The target is a bacterial DUF4265 domain-containing protein. The site spans several of its strands and the neighbouring helices and loops, mixing acidic and aromatic side chains.

Target sequence: MKRPYTIVQRNDYKLTIYHGITPLDCDNDNVDVQVTFPGGENFSAVFFTLRNIKTLMKRYKKTGECSGGLYFWASNMIIVERLNEKTLCETIDNLLAEGEFGRVFSKDEELEDIAPR

Starting minibinder, 93 residues: MLTYEELEKKLVRLYEKGSSSIRLRRILVQVLEVLKKRGKKLIWEDDKVKIGPRKPDEPEIVDENGKPIKSQNEMEIKKVLNALKPEVEKQLQ

The predicted pose of the binder on its target:
């Protein structure tokens, strides 16, 4: 059985990609990620493809979310062209290098229900 | 491997503590994993959620017509989990 997450170990941090048990659609999906630093601090953000935002706003016309798709929002949102490990890592590396990581990623509170130790 | 009791506890905690996007995602994934192992799926239409039987090749979350529902955003996940809480509690009975 597939795990609902993938761990990518980098020199400077661990990236955990919470994709669930359904395969990720690299062109049309969103995924929560967690970045863990050597000191044990955890930070999270959500990556969306631009196509997925359009798909979700279209869905909202039926569901009524965000005033029927009038607007779109997500906490700690990063928009990418495609969802794959390379893009995620390059984005995170660049945000760290530019000193912008903490403006986008939110520090996780202690999470009693986090599965992987 | 989570039990229904452990899921119920997580869903109750969701109400008490507030929820970040990643916490909501983790709980939904755990719910789907438990349901899948018990041959069940989520049937989600508008603001209603039901637990129904799942065939091996069916998606884990479907609409009332059996069409897959994917790529939920955080407010959608919160809505589903809140609607799911009483259904999971029934499984404990």
């Amino acid at each position: 059985m597939k795990r609902p997450y993938t761990i990518v170990q980098r020199n400077d941090y661990k990236l955990t990609i919470y994709h669930g048990i359904t395969p990720l659609d690299c062109d049309n999906d969103n995924v929560d990620v967690q970045v863990t630093f050597p000191g044990g601090e955890n930070f999270s953000a959500v990556f969306f493809t631009l196509r997925n935002i359009k798909t979700l706003m279209k869905r909202y016309k039926k569901t009524g979310e965000c005033s029927g798709g009038l607007y779109f929002w997500a906490s700690n949102m990063i928009i990418v062209e495609r969802l794959n490990e390379k893009t995620l890592c390059e984005t995170i590396d660049n945000l760290l290098a530019e000193g912008e990581f903490g403006r986008v990623f939110s520090k996780d509170e202690e999470l009693e229900d986090i599965a992987p130790r | 491997m989570l039990t229904y009791e452990e899921l119920e506890k997580k869903l109750v905690r969701l109400y008490e503590k507030g929820s970040s996007s990643i916490r909501l995602r983790r709980i939904l994934v755990q719910v789907l994993e438990v349901l899948k192992k018990r041959g069940k799926k989520l049937i989600w239409e508008d603001d209603k959620v039901k637990i129904g039987p799942r065939k091996p090749d069916e998606p884990e979350i479907v609409d009332e017509n059996g069409k897959p529902i994917k790529s939920q955003n955080e407010m959608e996940i919160k809505k589903v989990l809140n609607a799911l809480k009483p259904e999971v509690e029934k499984q404990l009975q």

All structures and outcomes here come from computation, with nothing measured in an experiment. Each design mutates the baseline, meaning the best binder so far.

## Design 1: R13E, E74I

Binder Arg13 forms a salt bridge with target Glu112, while binder Glu74 lies against target Trp73 and hydrogen-bonds to Ser75. With both mutated, the design ranks far worse than the start. No reliable complex emerges, possibly because of charge repulsion at 13, lost hydrogen bonding at 74, or both.

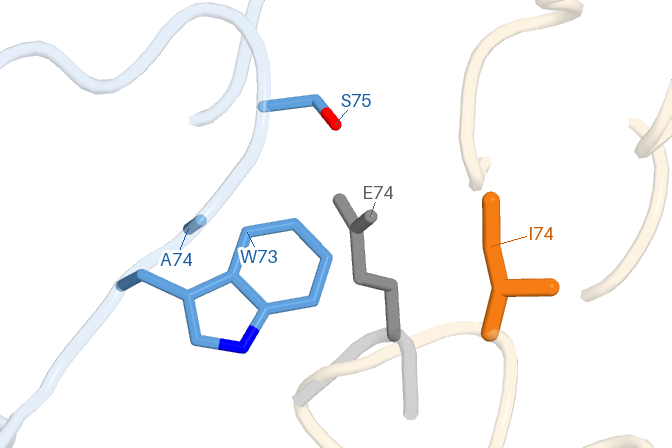
E74I overlaid on the baseline pose, with the old side chain gray, the new one orange and target Trp73, Ala74 and Ser75 blue. In every panel, a dashed line is a polar contact in that particular model; only those that persist from model to model count as bonds in the text.

## Design 2: S21R, P86K

Ser21, in binder helix 2, hydrogen-bonds to target Asp32, whereas Pro86 in helix 3 has no steady partner. This design is expected to be a much stronger binder and becomes the baseline.

Arg21 forms a salt bridge with target Asp32, hydrogen-bonds to Asn30 and rests on Val46. Binder Lys86 makes no lasting contact, so the arginine is the likelier cause, though it is not tested alone. Its long, positively tipped side chain suits an acid with a hydrophobic neighbour.

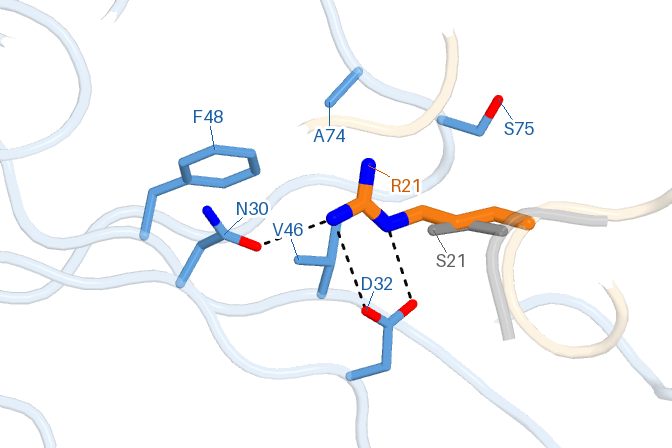
S21R with target Asn30, Asp32, Val46 and Phe48.

## Design 3: K37V, K79R

Binder Lys37 touches target Met1, and binder Lys79 pairs with target Glu65. The variant scores below the baseline. Arg79 keeps the salt bridge, but Val37 loses the contact, perhaps because valine is too short to reach.

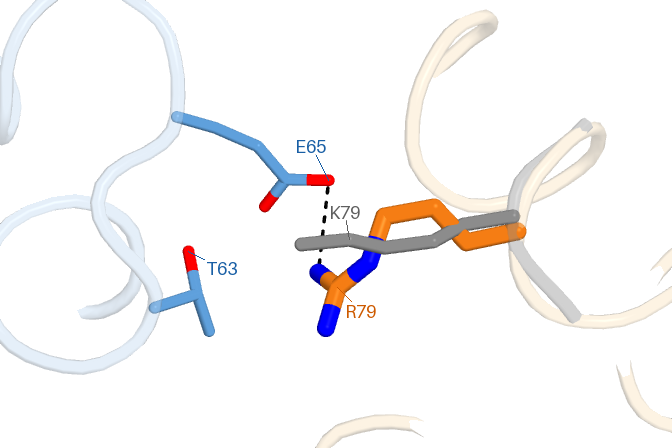
K79R with target Thr63 and Glu65.

## Design 4: N73V, E74V

Binder loop residue Asn73 touches target Phe48 and hydrogen-bonds to Tyr60 and the Trp73 backbone. Its neighbour Glu74 engages target Trp73 and Ser75. The double valine is a far poorer predicted binder, with no dependable placement. Valine side chains cannot hydrogen-bond, which may matter even in this aromatic patch.

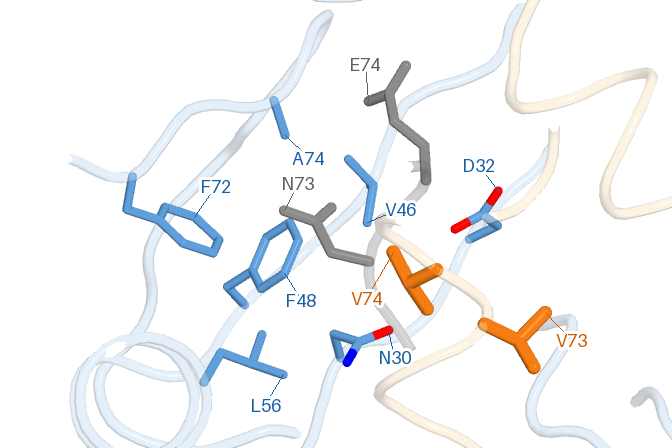
N73V and E74V with target Phe48, Leu56 and Phe72.

## Design 5: R21L, R25K

These binder arginines, a helical turn apart, both engage target Asp32 and Asn30. By the model, replacing them makes binding much less likely, and the pose is uncertain. Leucine removes a charge and lysine lacks arginine's broad hydrogen-bonding head, so either could be responsible.

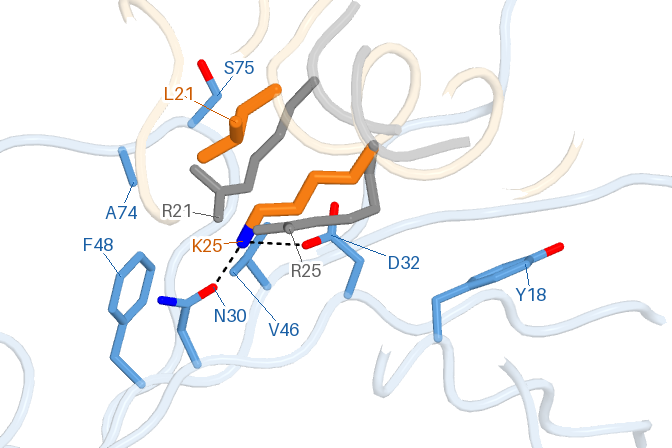
R21L and R25K with target Tyr18, Asn30 and Asp32.

## Design 6: R26L, K36E

In binder helix 2, Arg26 hydrogen-bonds to target Tyr18 and touches Leu111, while Lys36 lies against target Met1 and Ile21. The design ranks better, and both mutations carry forward.

Leu26 sits against target Tyr18 and Ile114, a reasonable setting for a hydrophobic side chain, and Glu36 still touches target Ile21. Binder Arg23 also gains a salt bridge to target Asp113 and contact with Ile114. The benefit could come from either mutation, possibly through this rearrangement.

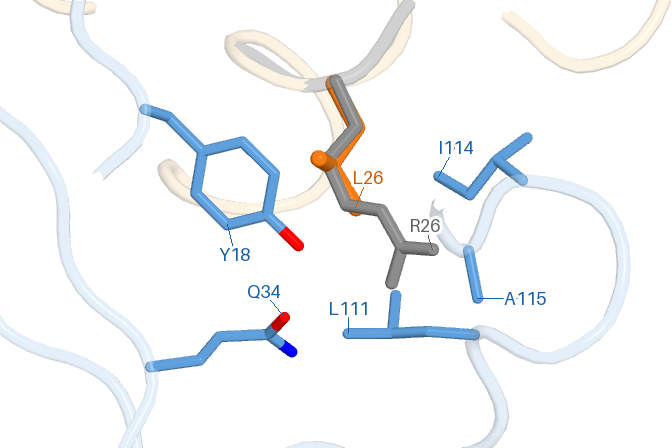
R26L with target Tyr18, Leu111 and Ile114.

## Design 7: R21I, R23N

Binder Arg21 and Arg23 form salt bridges with target Asp32 and Asp113, respectively. The result scores far below the baseline. Binder Ile21 only grazes target Asp32, and Asn23 rests on target Leu111. Losing positive charge against these acids probably explains the drop.

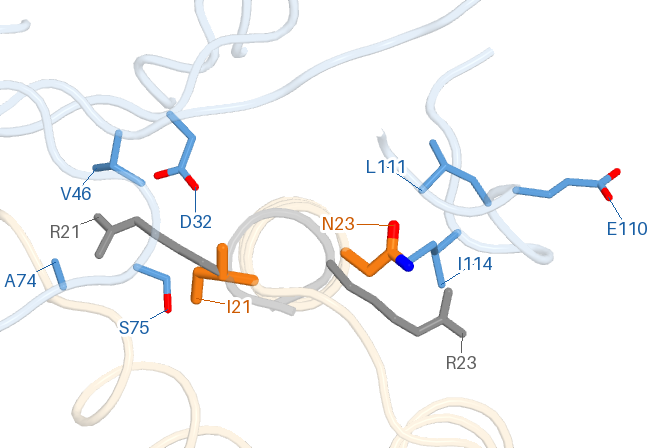
R21I and R23N with target Asp32, Leu111 and Ile114.

## Design 8: E36A, S71D

Binder Glu36 touches target Ile21. Ser71, in a binder loop, hydrogen-bonds to target Asp29 and, through its backbone, to Asn30 and Arg59. A much weaker binder is expected here. Without a trustworthy complex the cause is uncertain, but a new acid beside target Asp29 would plausibly be repelled.

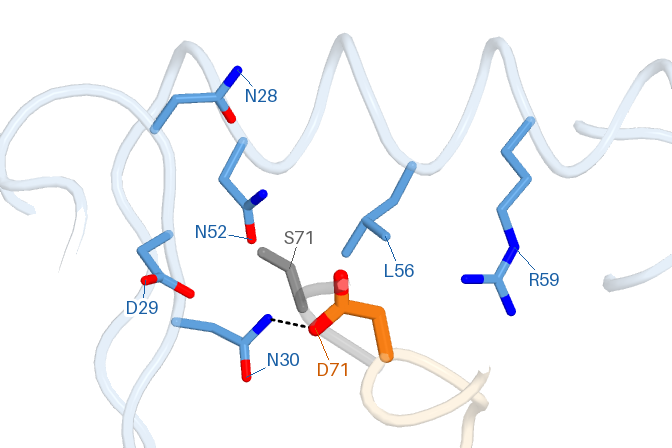
S71D with target Asp29, Asn30 and Arg59.

## Design 9: E60L, I69H

Among the binder's loop residues, Glu60 touches target Ile21 and hydrogen-bonds to Thr22, while Ile69 brushes target Arg59. This pair ranks far worse. Leu60 keeps contact but loses the hydrogen bond, and His69 leans on target Arg59. The lost bond may matter, although with new interactions appearing elsewhere, the contacts do not fully explain the drop.

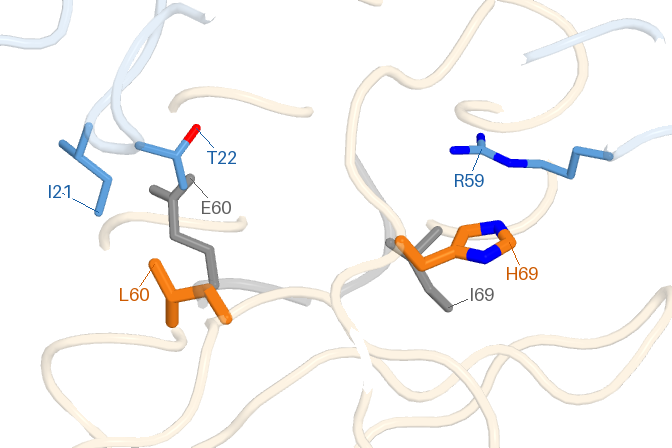
E60L and I69H with target Ile21, Thr22 and Arg59.

## Design 10: R25N, E76V

Binder Arg25 pairs with target Asp32 and lies on Tyr18. Binder Glu76 pairs with target Arg59 and touches Tyr60 and the like-charged Glu65. The model finds this design far less likely to bind and cannot place it reliably. Losing the salt bridges presumably outweighs any relief from repulsion.

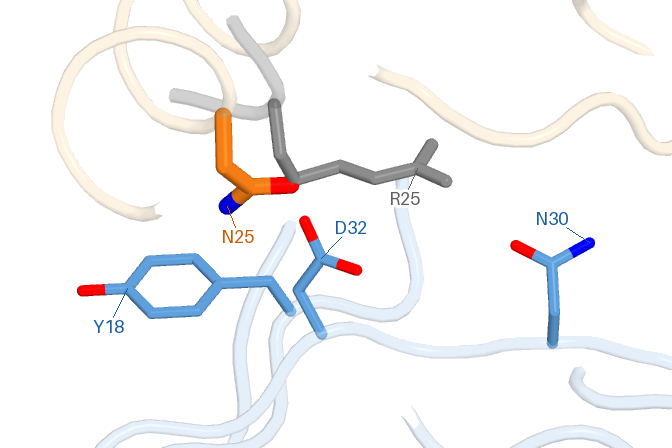
R25N with target Tyr18, Asn30 and Asp32.

## Design 11: Y15K, L26R

Binder loop residue Tyr15 has no steady partner, and Leu26, here returning to arginine, touches target Tyr18 and Ile114. The design scores above the baseline and replaces it.

Lys15 forms a salt bridge with target Glu110. Arg26 hydrogen-bonds to target Tyr18, Gln34 and the backbone of Glu112 and Ile114, while binder Arg23 and Gln30 lose their hold on Ile114. Extra positive charge plausibly suits this acidic stretch. Still, position 26 has now changed in both directions in improved designs, each time alongside another mutation, so neither residue is shown to be superior.

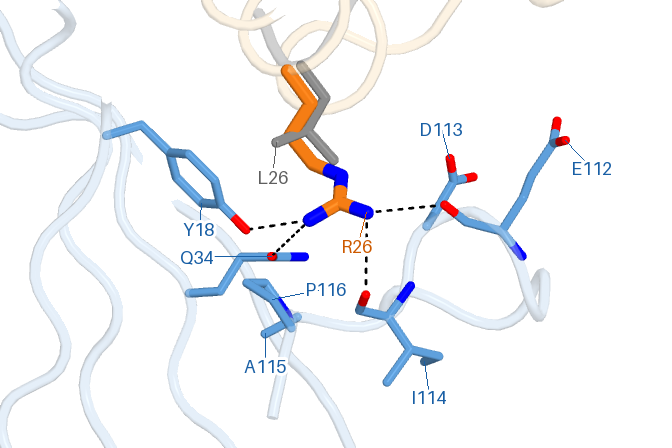
L26R with target Tyr18, Gln34, Glu112 and Ile114.

## Design 12: R21Y, K70I

Binder Arg21 now contacts target Asn30, Asp32, Val46 and Phe48, and the backbone of binder Lys70 hydrogen-bonds to target Arg59. The variant is a much poorer predicted binder, lacking a convincing pose. A backbone bond can survive substitution, so suspicion falls more on the charge lost at 21.

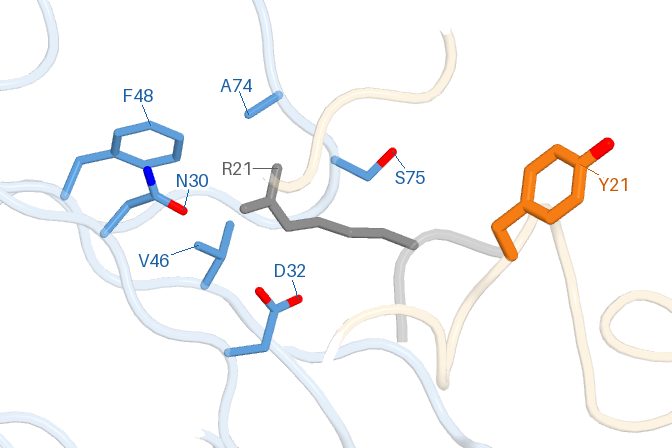
R21Y overlaid on the baseline pose, with target Asn30, Asp32 and Phe48.

## Design 13: I22V, K70W

Binder Ile22 nestles against target Tyr18, Gln34 and Ser44, while Lys70 makes its backbone bond to target Arg59. The ranking is far worse, with no settled complex. Valine may underfill the space over the strands, or tryptophan may disturb the binder loop.

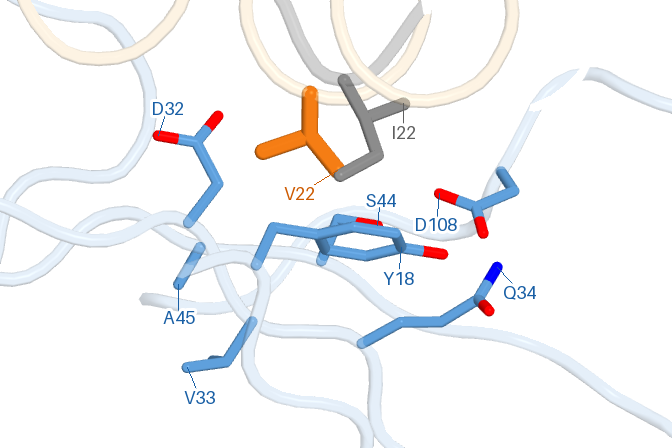
I22V with target Tyr18, Gln34 and Ser44.

## Design 14: R21V, S71P

Binder Arg21 pairs with target Asp32, and Ser71 bonds to target Asp29, Asn30 and Arg59. Binding is expected to be much weaker, and the binder's position is unresolved. Valine lacks arginine's charge and reach, and proline has neither a hydroxyl nor a backbone NH, so both could hurt.

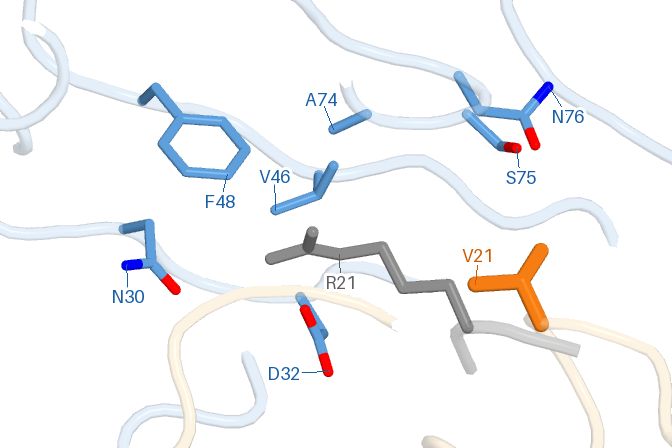
R21V with target Asn30, Asp32 and Val46.

## Design 15: S71P, E74I

Binder Ser71 and Glu74 hydrogen-bond to target loops, at Asp29 and Ser75 respectively. This combination scores far below the baseline. The binder shifts, neither new residue keeps steady contact, and hydrogen bonds from binder Arg25, Glu60 and Lys70 disappear. That suggests one or both original residues help align the wider interface.

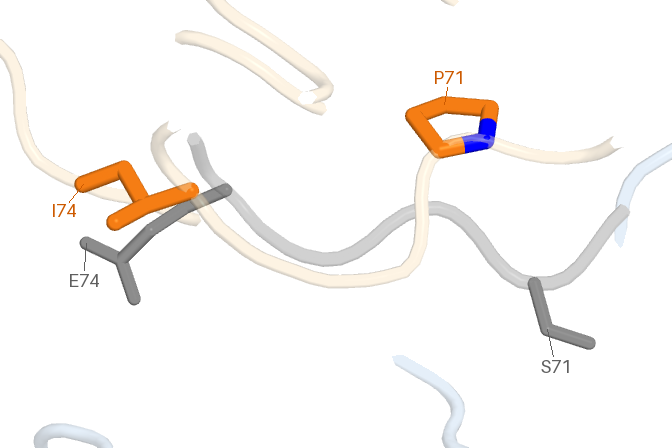
S71P and E74I, with the baseline binder overlaid on the new pose.

## Design 16: R21F, V29Y

Binder Arg21 pairs with target Asp32, while Val29, further along helix 2, touches target Pro4 and Gly20. The aromatic pair is far less likely to bind, by the model, and yields no credible complex. Phenylalanine cannot replace the salt bridge, and tyrosine may crowd the target loops.

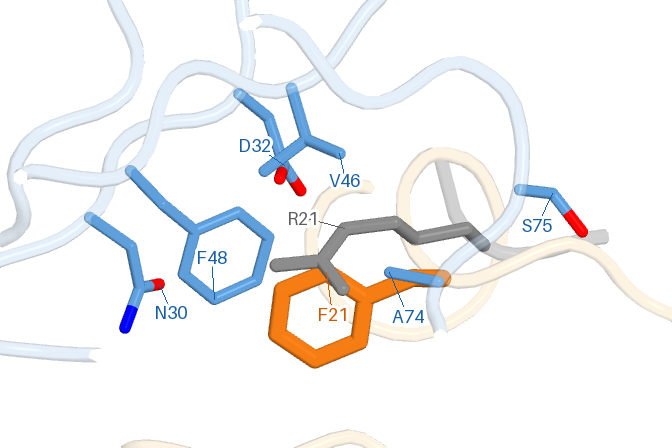
R21F with target Asp32, Val46 and Phe48.

## Design 17: R13E, R25Y

Binder Arg13 now only skims target Glu112, whereas Arg25 engages target Tyr18, Asn30 and Asp32. The design ranks much worse and has no reliable pose. Losing the Asp32 salt bridge is a likely cause, though Glu13 could also repel the target's acidic stretch.

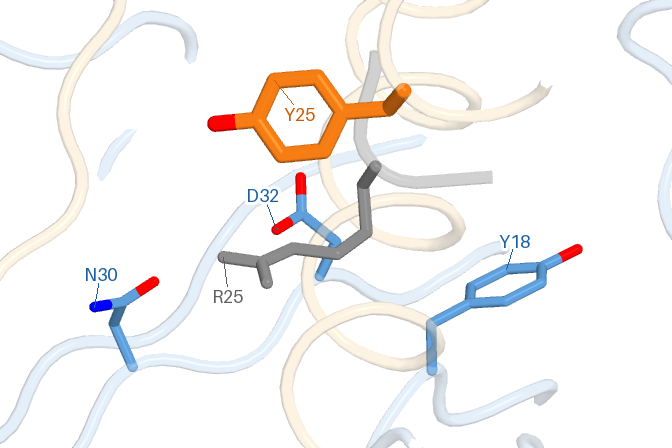
R25Y overlaid on the baseline pose, with target Tyr18, Asn30 and Asp32.

## Design 18: R13M, I22K

Binder Arg13 lightly touches target Glu112, and Ile22 covers target Tyr18, Gln34 and Ser44. Mutating them gives a far poorer predicted binder. Met13 grazes target Ile114, Lys22 contacts target Asp108 instead, and binder Arg21 loses its packing against Asp32. A charged side chain probably fits poorly where isoleucine sits.

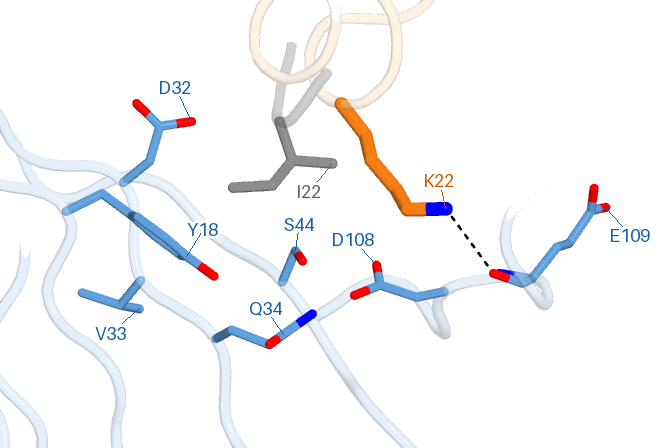
I22K with target Tyr18, Gln34, Ser44 and Asp108.

## Design 19: E60Q, S71T

Binder Glu60 hydrogen-bonds to target Thr22 and the Ile21 backbone, and Ser71 to target Asp29, Asn30 and Arg59. The variant scores far below the baseline. The pose shifts, Gln60 keeps only its packing against target Ile21, and Thr71 has no stable contact. Even conservative changes in charge or branching appear able to upset this network.

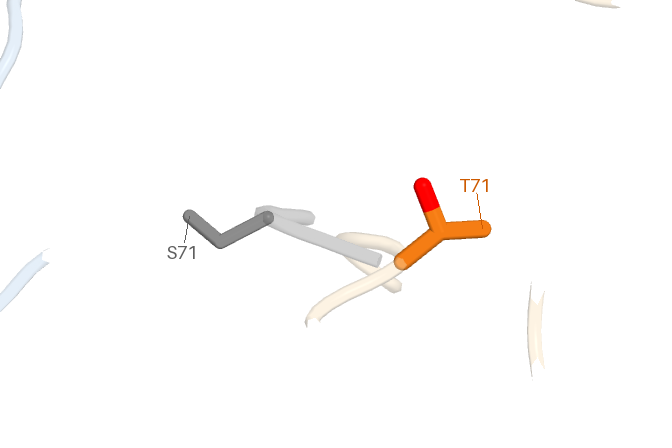
S71T, with the baseline binder overlaid on the new pose.

## What the predictions favor

Design 11 is the best overall and ranks far better than the start, differing from it by Y15K, S21R and K36E. Its interface is predicted with confidence.

Final sequence: MLTYEELEKKLVRLKEKGSSRIRLRRILVQVLEVLEKRGKKLIWEDDKVKIGPRKPDEPEIVDENGKPIKSQNEMEIKKVLNALKKEVEKQLQ

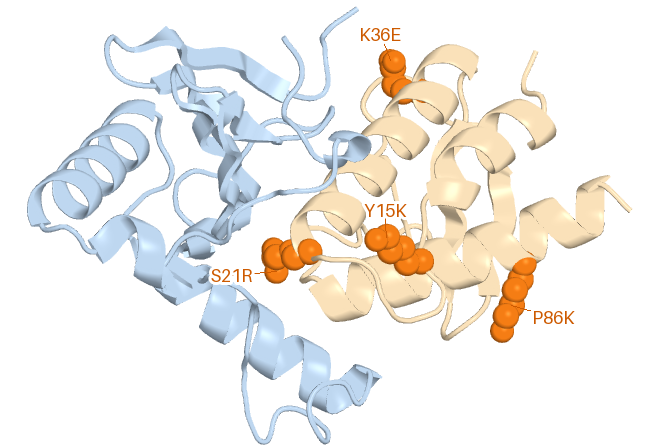
The final complex, with the target pale blue, the binder pale orange and side chains that differ from the start as orange spheres.

The predictions favor a positively charged helix 2, with binder Arg21 and Arg25 meeting target Asp32 and Asn30, and hydrophobic Ile22 and Val29 packing alongside. Binder Lys15 and Arg23 complement the target's acidic Glu110 to Asp113 stretch, and position 26 accommodates arginine or leucine.

Elsewhere they favor precise polar contacts: hydrogen bonds from binder Glu60, Ser71, Asn73 and Glu74, and salt bridges from Glu76 and Lys79 to target Arg59 and Glu65.

They disfavor uncharged residues at binder positions 21 and 25, lysine at 22, substitutions at 71, and hydrophobic replacements for those polar contacts. Because the mutations come in pairs, these preferences are inferences, best supported at 21 and 71, where several different replacements all accompany large predicted losses.